Reading side-chain replacements in a nanobody against Mrt4

The target is the ribosome assembly factor Mrt4, from Fungi incertae sedis.

Target sequence: MPRAKRAQVVSLTKVKSKGRDGRKQTMEAIREAIDTYDHVWVFSVHNMRNQYLKQVRNEFRTSRFFFGANRVMAKALGNTAEDEVAENIHKVSEKLVGDVGLLFTNQSVEETQKWFDQFTKDDYARAGTVATYRVVITAGEVLRGYTKEPFPNNMEPQLRQLGMPTMLRQGKITIDYDYVICEEGDKLTPQQAHLLKHFWEKMAVFKIKLLACYHKSSGELVGYAEESNDETNGESNDELGDEDGDESME

Starting nanobody, numbered sequentially along the chain: QVQLVESGGGLVQAGGSLRLSCAASGFHFFLYPMAWFRRAPGKEREFVAYISQSGSYTEYTDSVKGRFTISRDHAKNTVSLQMNSLRPEDTAVYYCAKKRSHQKDDYGYWGQGTRVTVSA

The predicted pose of the binder on its target:
Amino acid sequence: MPRAKRAQVVSLTKVKSKGRDGRKQTMEAIREAIDTYDHVWVFSVHNMRNQYLKQVRNEFRTSRFFFGANRVMAKALGNTAEDEVAENIHKVSEKLVGDVGLLFTNQSVEETQKWFDQFTKDDYARAGTVATYRVVITAGEVLRGYTKEPFPNNMEPQLRQLGMPTMLRQGKITIDYDYVICEEGDKLTPQQAHLLKHFWEKMAVFKIKLLACYHKSSGELVGYAEESNDETNGESNDELGDEDGDESME
Amino acid sequence: QVQLVESGGGLVQAGGSLRLSCAASGFHFFLYPMAWFRRAPGKEREFVAYISQSGSYTEYTDSVKGRFTISRDHAKNTVSLQMNSLRPEDTAVYYCAKKRSHQKDDYGYWGQGTRVTVSA
Repeated sequence: MPRAKRAQVVSLTKVKSKGRDGRKQTMEAIREAIDTYDHVWVFSVHNMRNQYLKQVRNEFRTSRFFFGANRVMAKALGNTAEDEVAENIHKVSEKLVGDVGLLFTNQSVEETQKWFDQFTKDDYARAGTVATYRVVITAGEVLRGYTKEPFPNNMEPQLRQLGMPTMLRQGKITIDYDYVICEEGDKLTPQQAHLLKHFWEKMAVFKIKLLACYHKSSGELVGYAEESNDETNGESNDELGDEDGDESME
Repeated sequence: QVQLVESGGGLVQAGGSLRLSCAASGFHFFLYPMAWFRRAPGKEREFVAYISQSGSYTEYTDSVKGRFTISRDHAKNTVSLQMNSLRPEDTAVYYCAKKRSHQKDDYGYWGQGTRVTVSA
């Protein structure tokens, strides 16, 4: 038979959903973490930045973090007293609303709270976030930072492109009148956010807020409810459905 | 509503130290930079020290650099000013302030102040 027999192609009957397989792996990881750890924290993230979340993961390397995919997390814990995988843990699922995650740890409550209370990071605000205060550039030579340092002259065109009425006067970048970059409450445009960065105005704060702690030994959920984070929070819960996060925090 | 309450002022001899404290409430403390200002008798309010939201960046007026240290505590919602090597010219009412505008040095919310008197 001169014709080589073709290797039988394994039928790929359907396009596999990586989201479904990823969700199953996440649920299994959460259920393993329930068995391993004594404390289950619900936390929220203010001004999410992946670089700072990585630092948190490194500090809590012996613990398990899950962030995003609230429906997957809630399903893993159980949504009702009948579905729950540990006593009263469905009350944790009830708190999985908005930009929240789970931290499974054996670290003491006091040490965990202390660490997160102090862990904050200044960063530049992104376009689309709400300005927390007014920023005005004073007439005269255009200066940046609290130390009022001048810009290099070659930056004048960029500032002008971003909407500042700048000119070069005797080799100095100047404006003839006070220029308002943003008002408190503004939804920042890309131009406003870019100007804030040029002026070294770090308006955003990355912070993880601990909302509640579930104690596996007692089945007790201790709330740290109703903090200051529900006012002028720059991040909103505008994503009402969970995204199936490909980016579990493992 | 925003409340800022300063404490820790008093009378001290030149070369001495004081620590001022500012208790903050009525706003999301961690979202805002904070500052200390002072007003000497018959003078305008002047900037003393600034601290960023995380506390990672600080700034001082030249006359206090190396002598004063600003800090903040997110667990207690407090801002502190450690004042060392005090001089008679440091005599003033010291005010804690919540940032309102960066470039105007406009801090729209103030405490009632705490008096510091430095005797020769």

All structures and binding outcomes here are computed predictions, not measurements.

Q: The binder's Q103, in CDR3, rests against target V136 and I137 and hydrogen-bonds to the backbone of L143. What does Q103->W do?

A: It is predicted to impair binding, so the start remains the running best. Tryptophan lies against target G145 instead, while binder S101 and H102 gain contacts with target R134. The bulky ring probably cannot fit where glutamine sits.

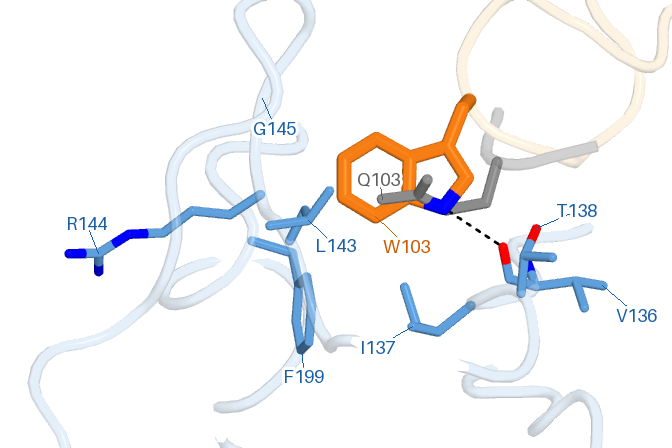
Q103->W near target V136, I137 and G145, with the old side chain gray, the new one orange and target residues blue. Each close-up shows one of several predicted models, with close polar atoms joined by dashes; the text counts only contacts that most of the models share.

Q: In CDR2, Q53 hydrogen-bonds to the target's K202 backbone and touches V205, while S54 contacts target T120 and K121 and hydrogen-bonds to D122. What follows from Q53->K with S54->N?

A: A far weaker binder is expected. No reliable pose emerges, so the cause is uncertain, though either replacement could disrupt these hydrogen bonds.

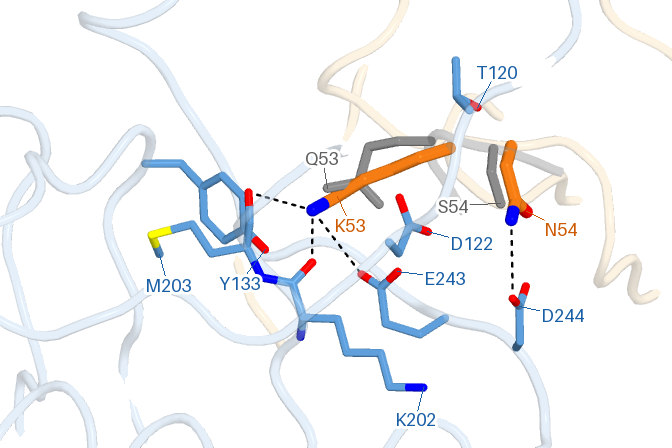
Q53->K and S54->N near target T120, D122 and K202.

Q: Back at binder Q103, beside target V136 and I137, how does Q103->R fare?

A: Predicted binding is about unchanged, and the replacement is not kept. Arginine gives up glutamine's contacts and sits near the target's R134, another positive charge. This suggests that those contacts are dispensable.

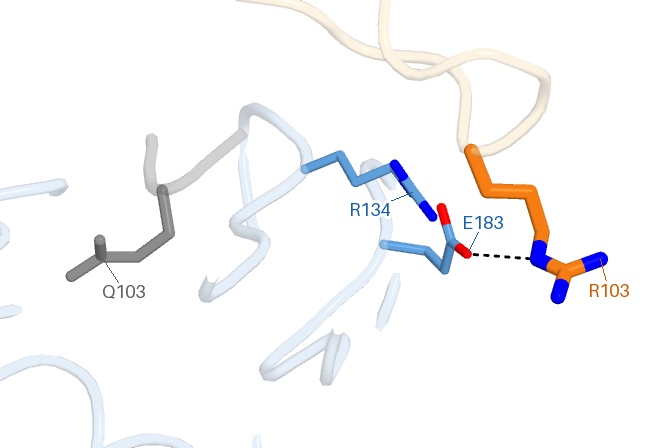
Q103->R near target R134 and E183, with the old binder laid onto the new pose.

Q: What if Q53->P and Q103->G together replace the glutamines that hydrogen-bond to the target backbone at K202 and L143?

A: The pair is predicted to impair binding, and its placement is uncertain. Neither new side chain can form a hydrogen bond, and both may alter loop shape, since proline restricts the backbone and glycine loosens it.

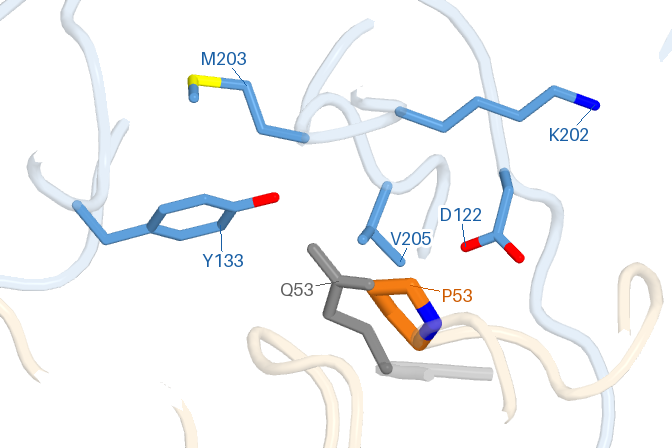
Q53->P near target K202, M203 and V205.

Q: Binder Q103 lies against the hydrophobic target residues V136 and I137. How does the nonpolar replacement Q103->L compare?

A: It is expected to bind about as well, and the start stays in place. Leucine only grazes target V136 and T138, so its hydrophobic surface apparently finds little use.

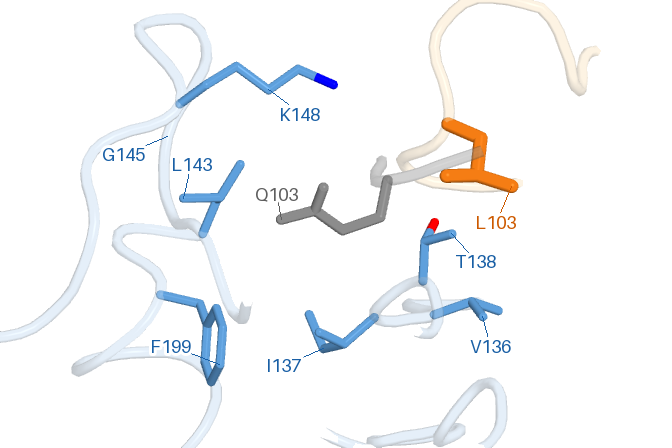
Q103->L near target V136, I137 and T138.

Q: In CDR3, S101 lightly brushes target R134, V135 and V136, while K104 touches V136 and forms a salt bridge with target D178. What comes of S101->Y with K104->P?

A: This round is predicted to impair binding severely, and it yields no dependable pose. A lost salt bridge, a constrained loop or crowding by tyrosine could each contribute.

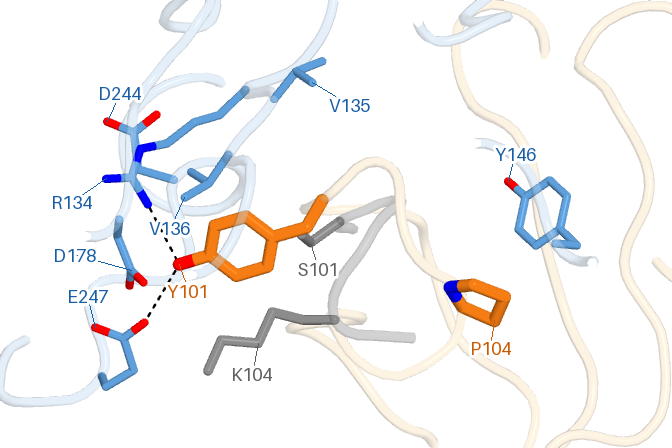
S101->Y and K104->P near target R134, V136 and D178.

Q: The ring of F30, in CDR1, lies against target H46, V205 and K207. What is the effect of F30->S?

A: The variant is expected to be a much weaker binder. Its contacts cannot be assigned with confidence, but small, polar serine presumably gives up the ring's packing with nothing to compensate.

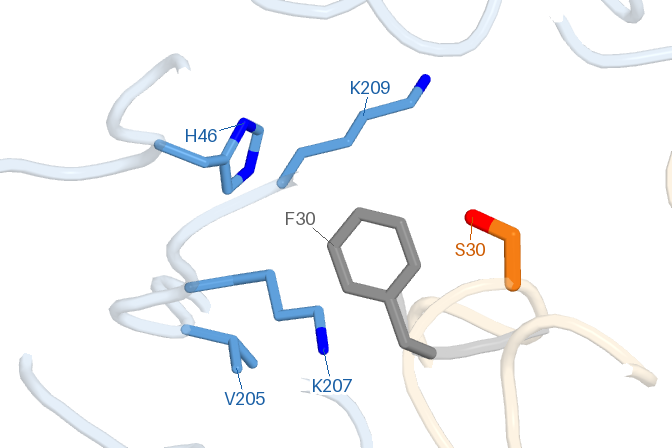
F30->S near target H46, V205 and K207.

Q: In CDR2, S52 hydrogen-bonds to target D122, and Y57 has no lasting target contact. What happens with S52->I and Y57->E?

A: The pair is predicted to improve binding and becomes the running best. I52 packs against target D122 and K202, and E57 forms a salt bridge with K202. The pose shifts, and some contacts go, including binder S56's hydrogen bond to D122. Both packing and charge pairing plausibly suit the lysine, with its hydrocarbon stem and positive tip, but their contributions cannot be separated.

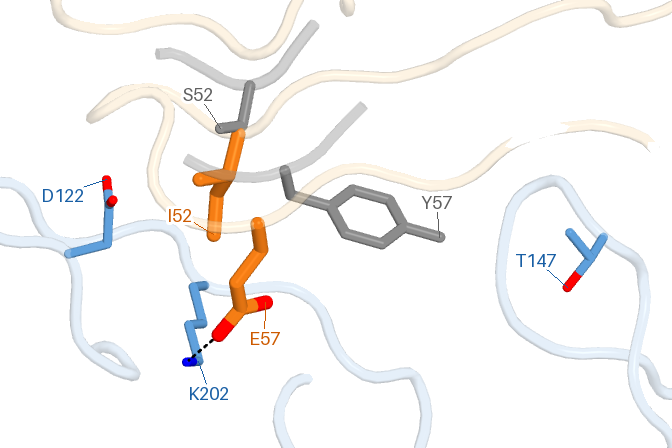
S52->I and Y57->E near target D122 and K202.

Q: Binder I52 now meets target D122 and K202, and binder K104 still pairs with target D178. How do I52->H and K104->W fare?

A: They are predicted to impair binding greatly, with no trustworthy pose to inspect. Tryptophan cannot keep the salt bridge, and histidine may fit less well than isoleucine.

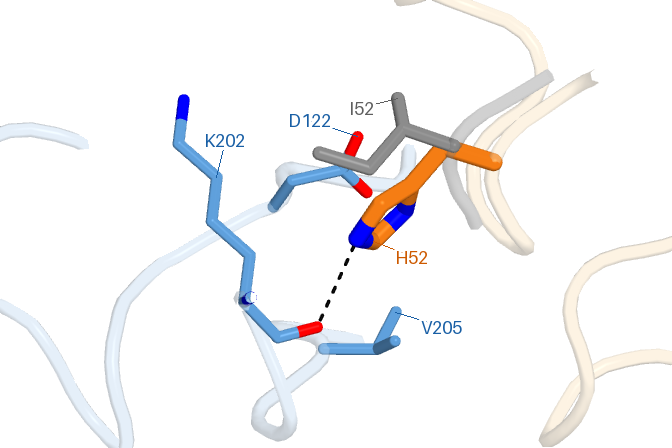
I52->H near target D122, K202 and V205.

Q: What does I52->Y do on its own, at that same contact with target D122 and K202?

A: It is expected to give a weaker binder. Tyrosine keeps both partners and hydrogen-bonds to the target's W200 backbone, while binder Q53 and S54 gain contacts in a shifted pose. These gains do not explain the result, though the larger ring may force a less favorable fit.

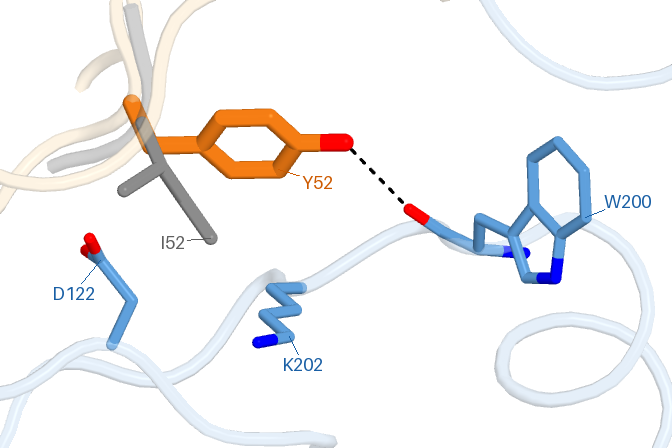
I52->Y near target D122, W200 and K202.

Q: In CDR1 of the running best, H28 touches and hydrogen-bonds to target E227, and L31 leans on target H46. What about H28->K with L31->S?

A: Together they are predicted to impair binding. The pose moves, leaving K28 only skimming target E227 and S228, and S31 scarcely reaching target T132. Losing either earlier contact could account for the decline.

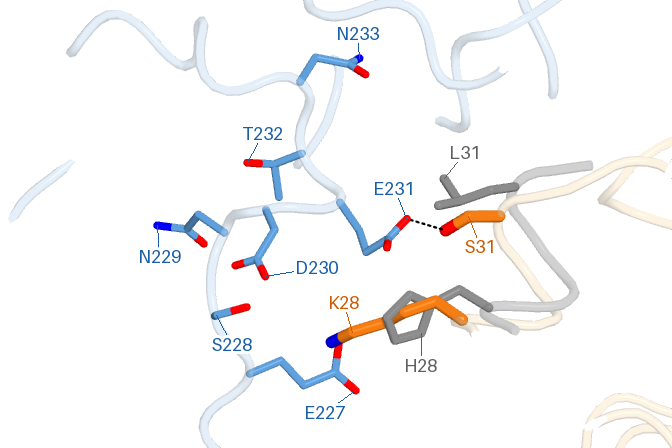
H28->K and L31->S, shown with target E227, S228 and N229.

Q: Binder Q53 still hydrogen-bonds to the target's K202 backbone and touches V205. What does Q53->W bring?

A: A far weaker binder is expected, and the model settles on no clear pose. This single replacement suggests that the site suits a slender, polar side chain that can reach the target backbone.

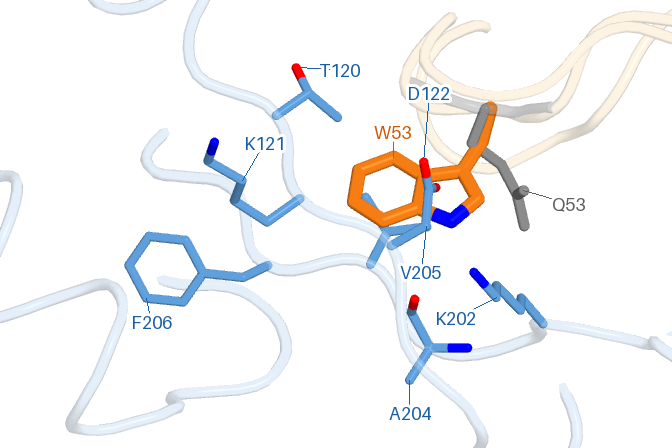
Q53->W near target D122, K202 and V205, with the variant laid onto the earlier design's pose.

Q: G26 in CDR1 makes slight contact with target N229, as S56 in CDR2 does with target D122. What results from G26->P with S56->P?

A: The prolines are predicted to impair binding sharply, and no reliable pose is found. Such faint contacts hardly explain the loss, so distortion of one or both loops is a likelier cause.

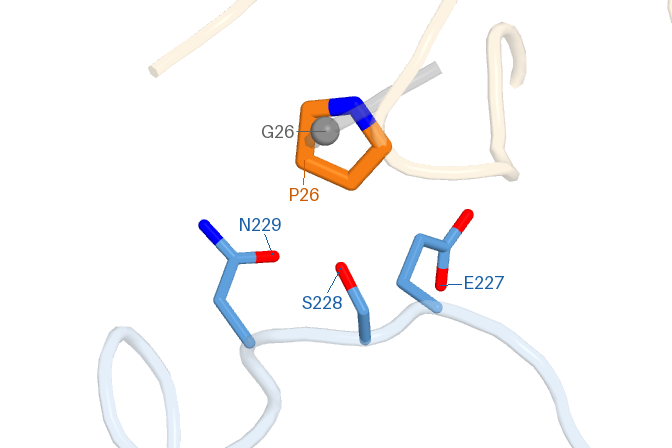
G26->P near target E227, S228 and N229, with the variant laid onto the earlier design's pose.

Q: Binder F30 now lies against target H46, V205, K207 and K209, while Y107 in CDR3 has no persistent partner. How does F30->N with Y107->T compare?

A: Predicted binding stays about level, and the pair is not kept. N30 just brushes target D117, and T107 remains unengaged. In a shifted pose, binder E59 hydrogen-bonds to the target's Y146 backbone, and binder S101 meets target Y133 and E201. These gains may offset the missing ring.

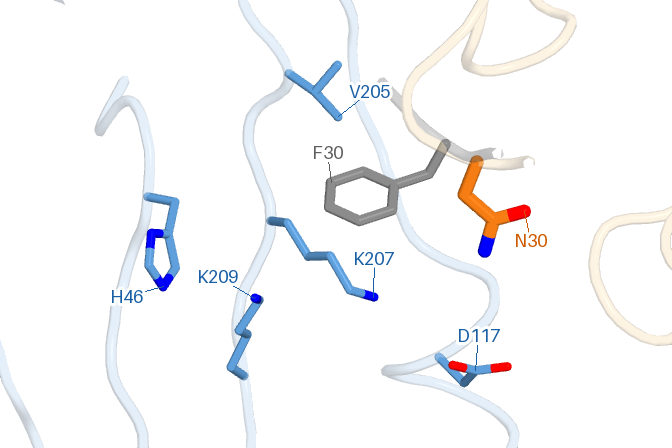
F30->N, shown with target H46, D117, V205 and K207.

Q: Binder H28 hydrogen-bonds to target E227, and binder I52 sits against target D122 and K202. What do H28->E and I52->L do together?

A: The variant is expected to be a stronger binder and becomes the running best. E28 forms a salt bridge with target K209, while L52 keeps isoleucine's partners. As the pose shifts, binder Q53 gains a hydrogen bond to the target's M203 backbone, and binder S56 regains its bond to D122. The new charge pair may help, but neither replacement is tested alone.

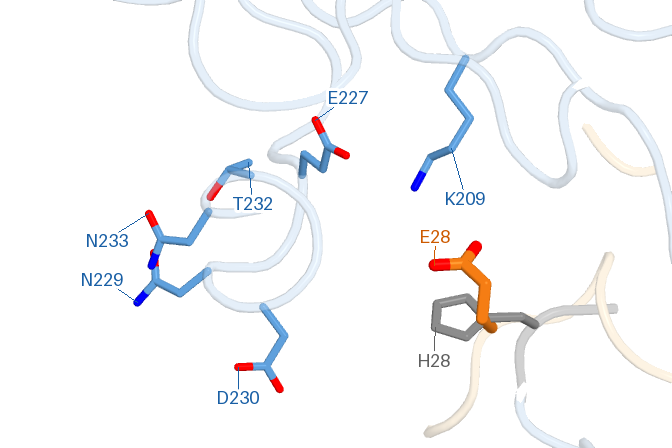
H28->E near target K209 and E227.

Q: In CDR3, H102 makes a backbone-to-backbone hydrogen bond with target R134, and it touches and hydrogen-bonds to target E201. What is the effect of H102->S?

A: It is predicted to improve binding and is carried forward. Serine keeps the R134 bond, fits against target V135 and hydrogen-bonds to the V136 backbone. The small side chain probably nestles closer to this strand, outweighing the loss of its E201 contact and of binder Y50's contact with target Y146.

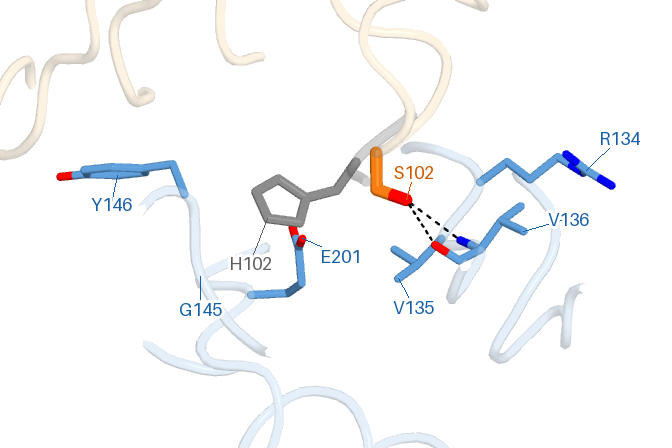
H102->S near target R134, V135, V136 and E201.

The overall best design carries H28->E, S52->L, Y57->E and H102->S. Its interface is modelled with confidence, and it is expected to be a far stronger binder than the start.

Final sequence: QVQLVESGGGLVQAGGSLRLSCAASGFEFFLYPMAWFRRAPGKEREFVAYILQSGSETEYTDSVKGRFTISRDHAKNTVSLQMNSLRPEDTAVYYCAKKRSSQKDDYGYWGQGTRVTVSA

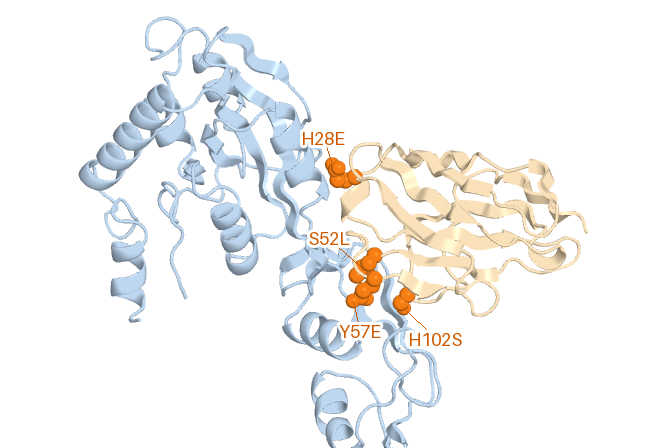
The final complex, with the target pale blue, the binder pale orange and side chains that differ from the start as orange spheres.

Against this target, the predictions favor acidic residues at binder positions 28 and 57, facing target K209 and K202, and an aliphatic side chain at 52, although these gains all come from paired replacements. They favor keeping binder Q53 for its bonds to the target backbone, S54 and S56 beside target D122, and F30 over target H46 and V205 unless other contacts compensate. In CDR3, they favor a small hydroxyl side chain at 102 along the target's R134 to V136 strand, while 103 tolerates glutamine, arginine or leucine. They disfavor large aromatic rings at 52, 53 and 103 and serine at 30. Loop prolines also warrant caution, since every pair that introduces one is predicted to impair binding.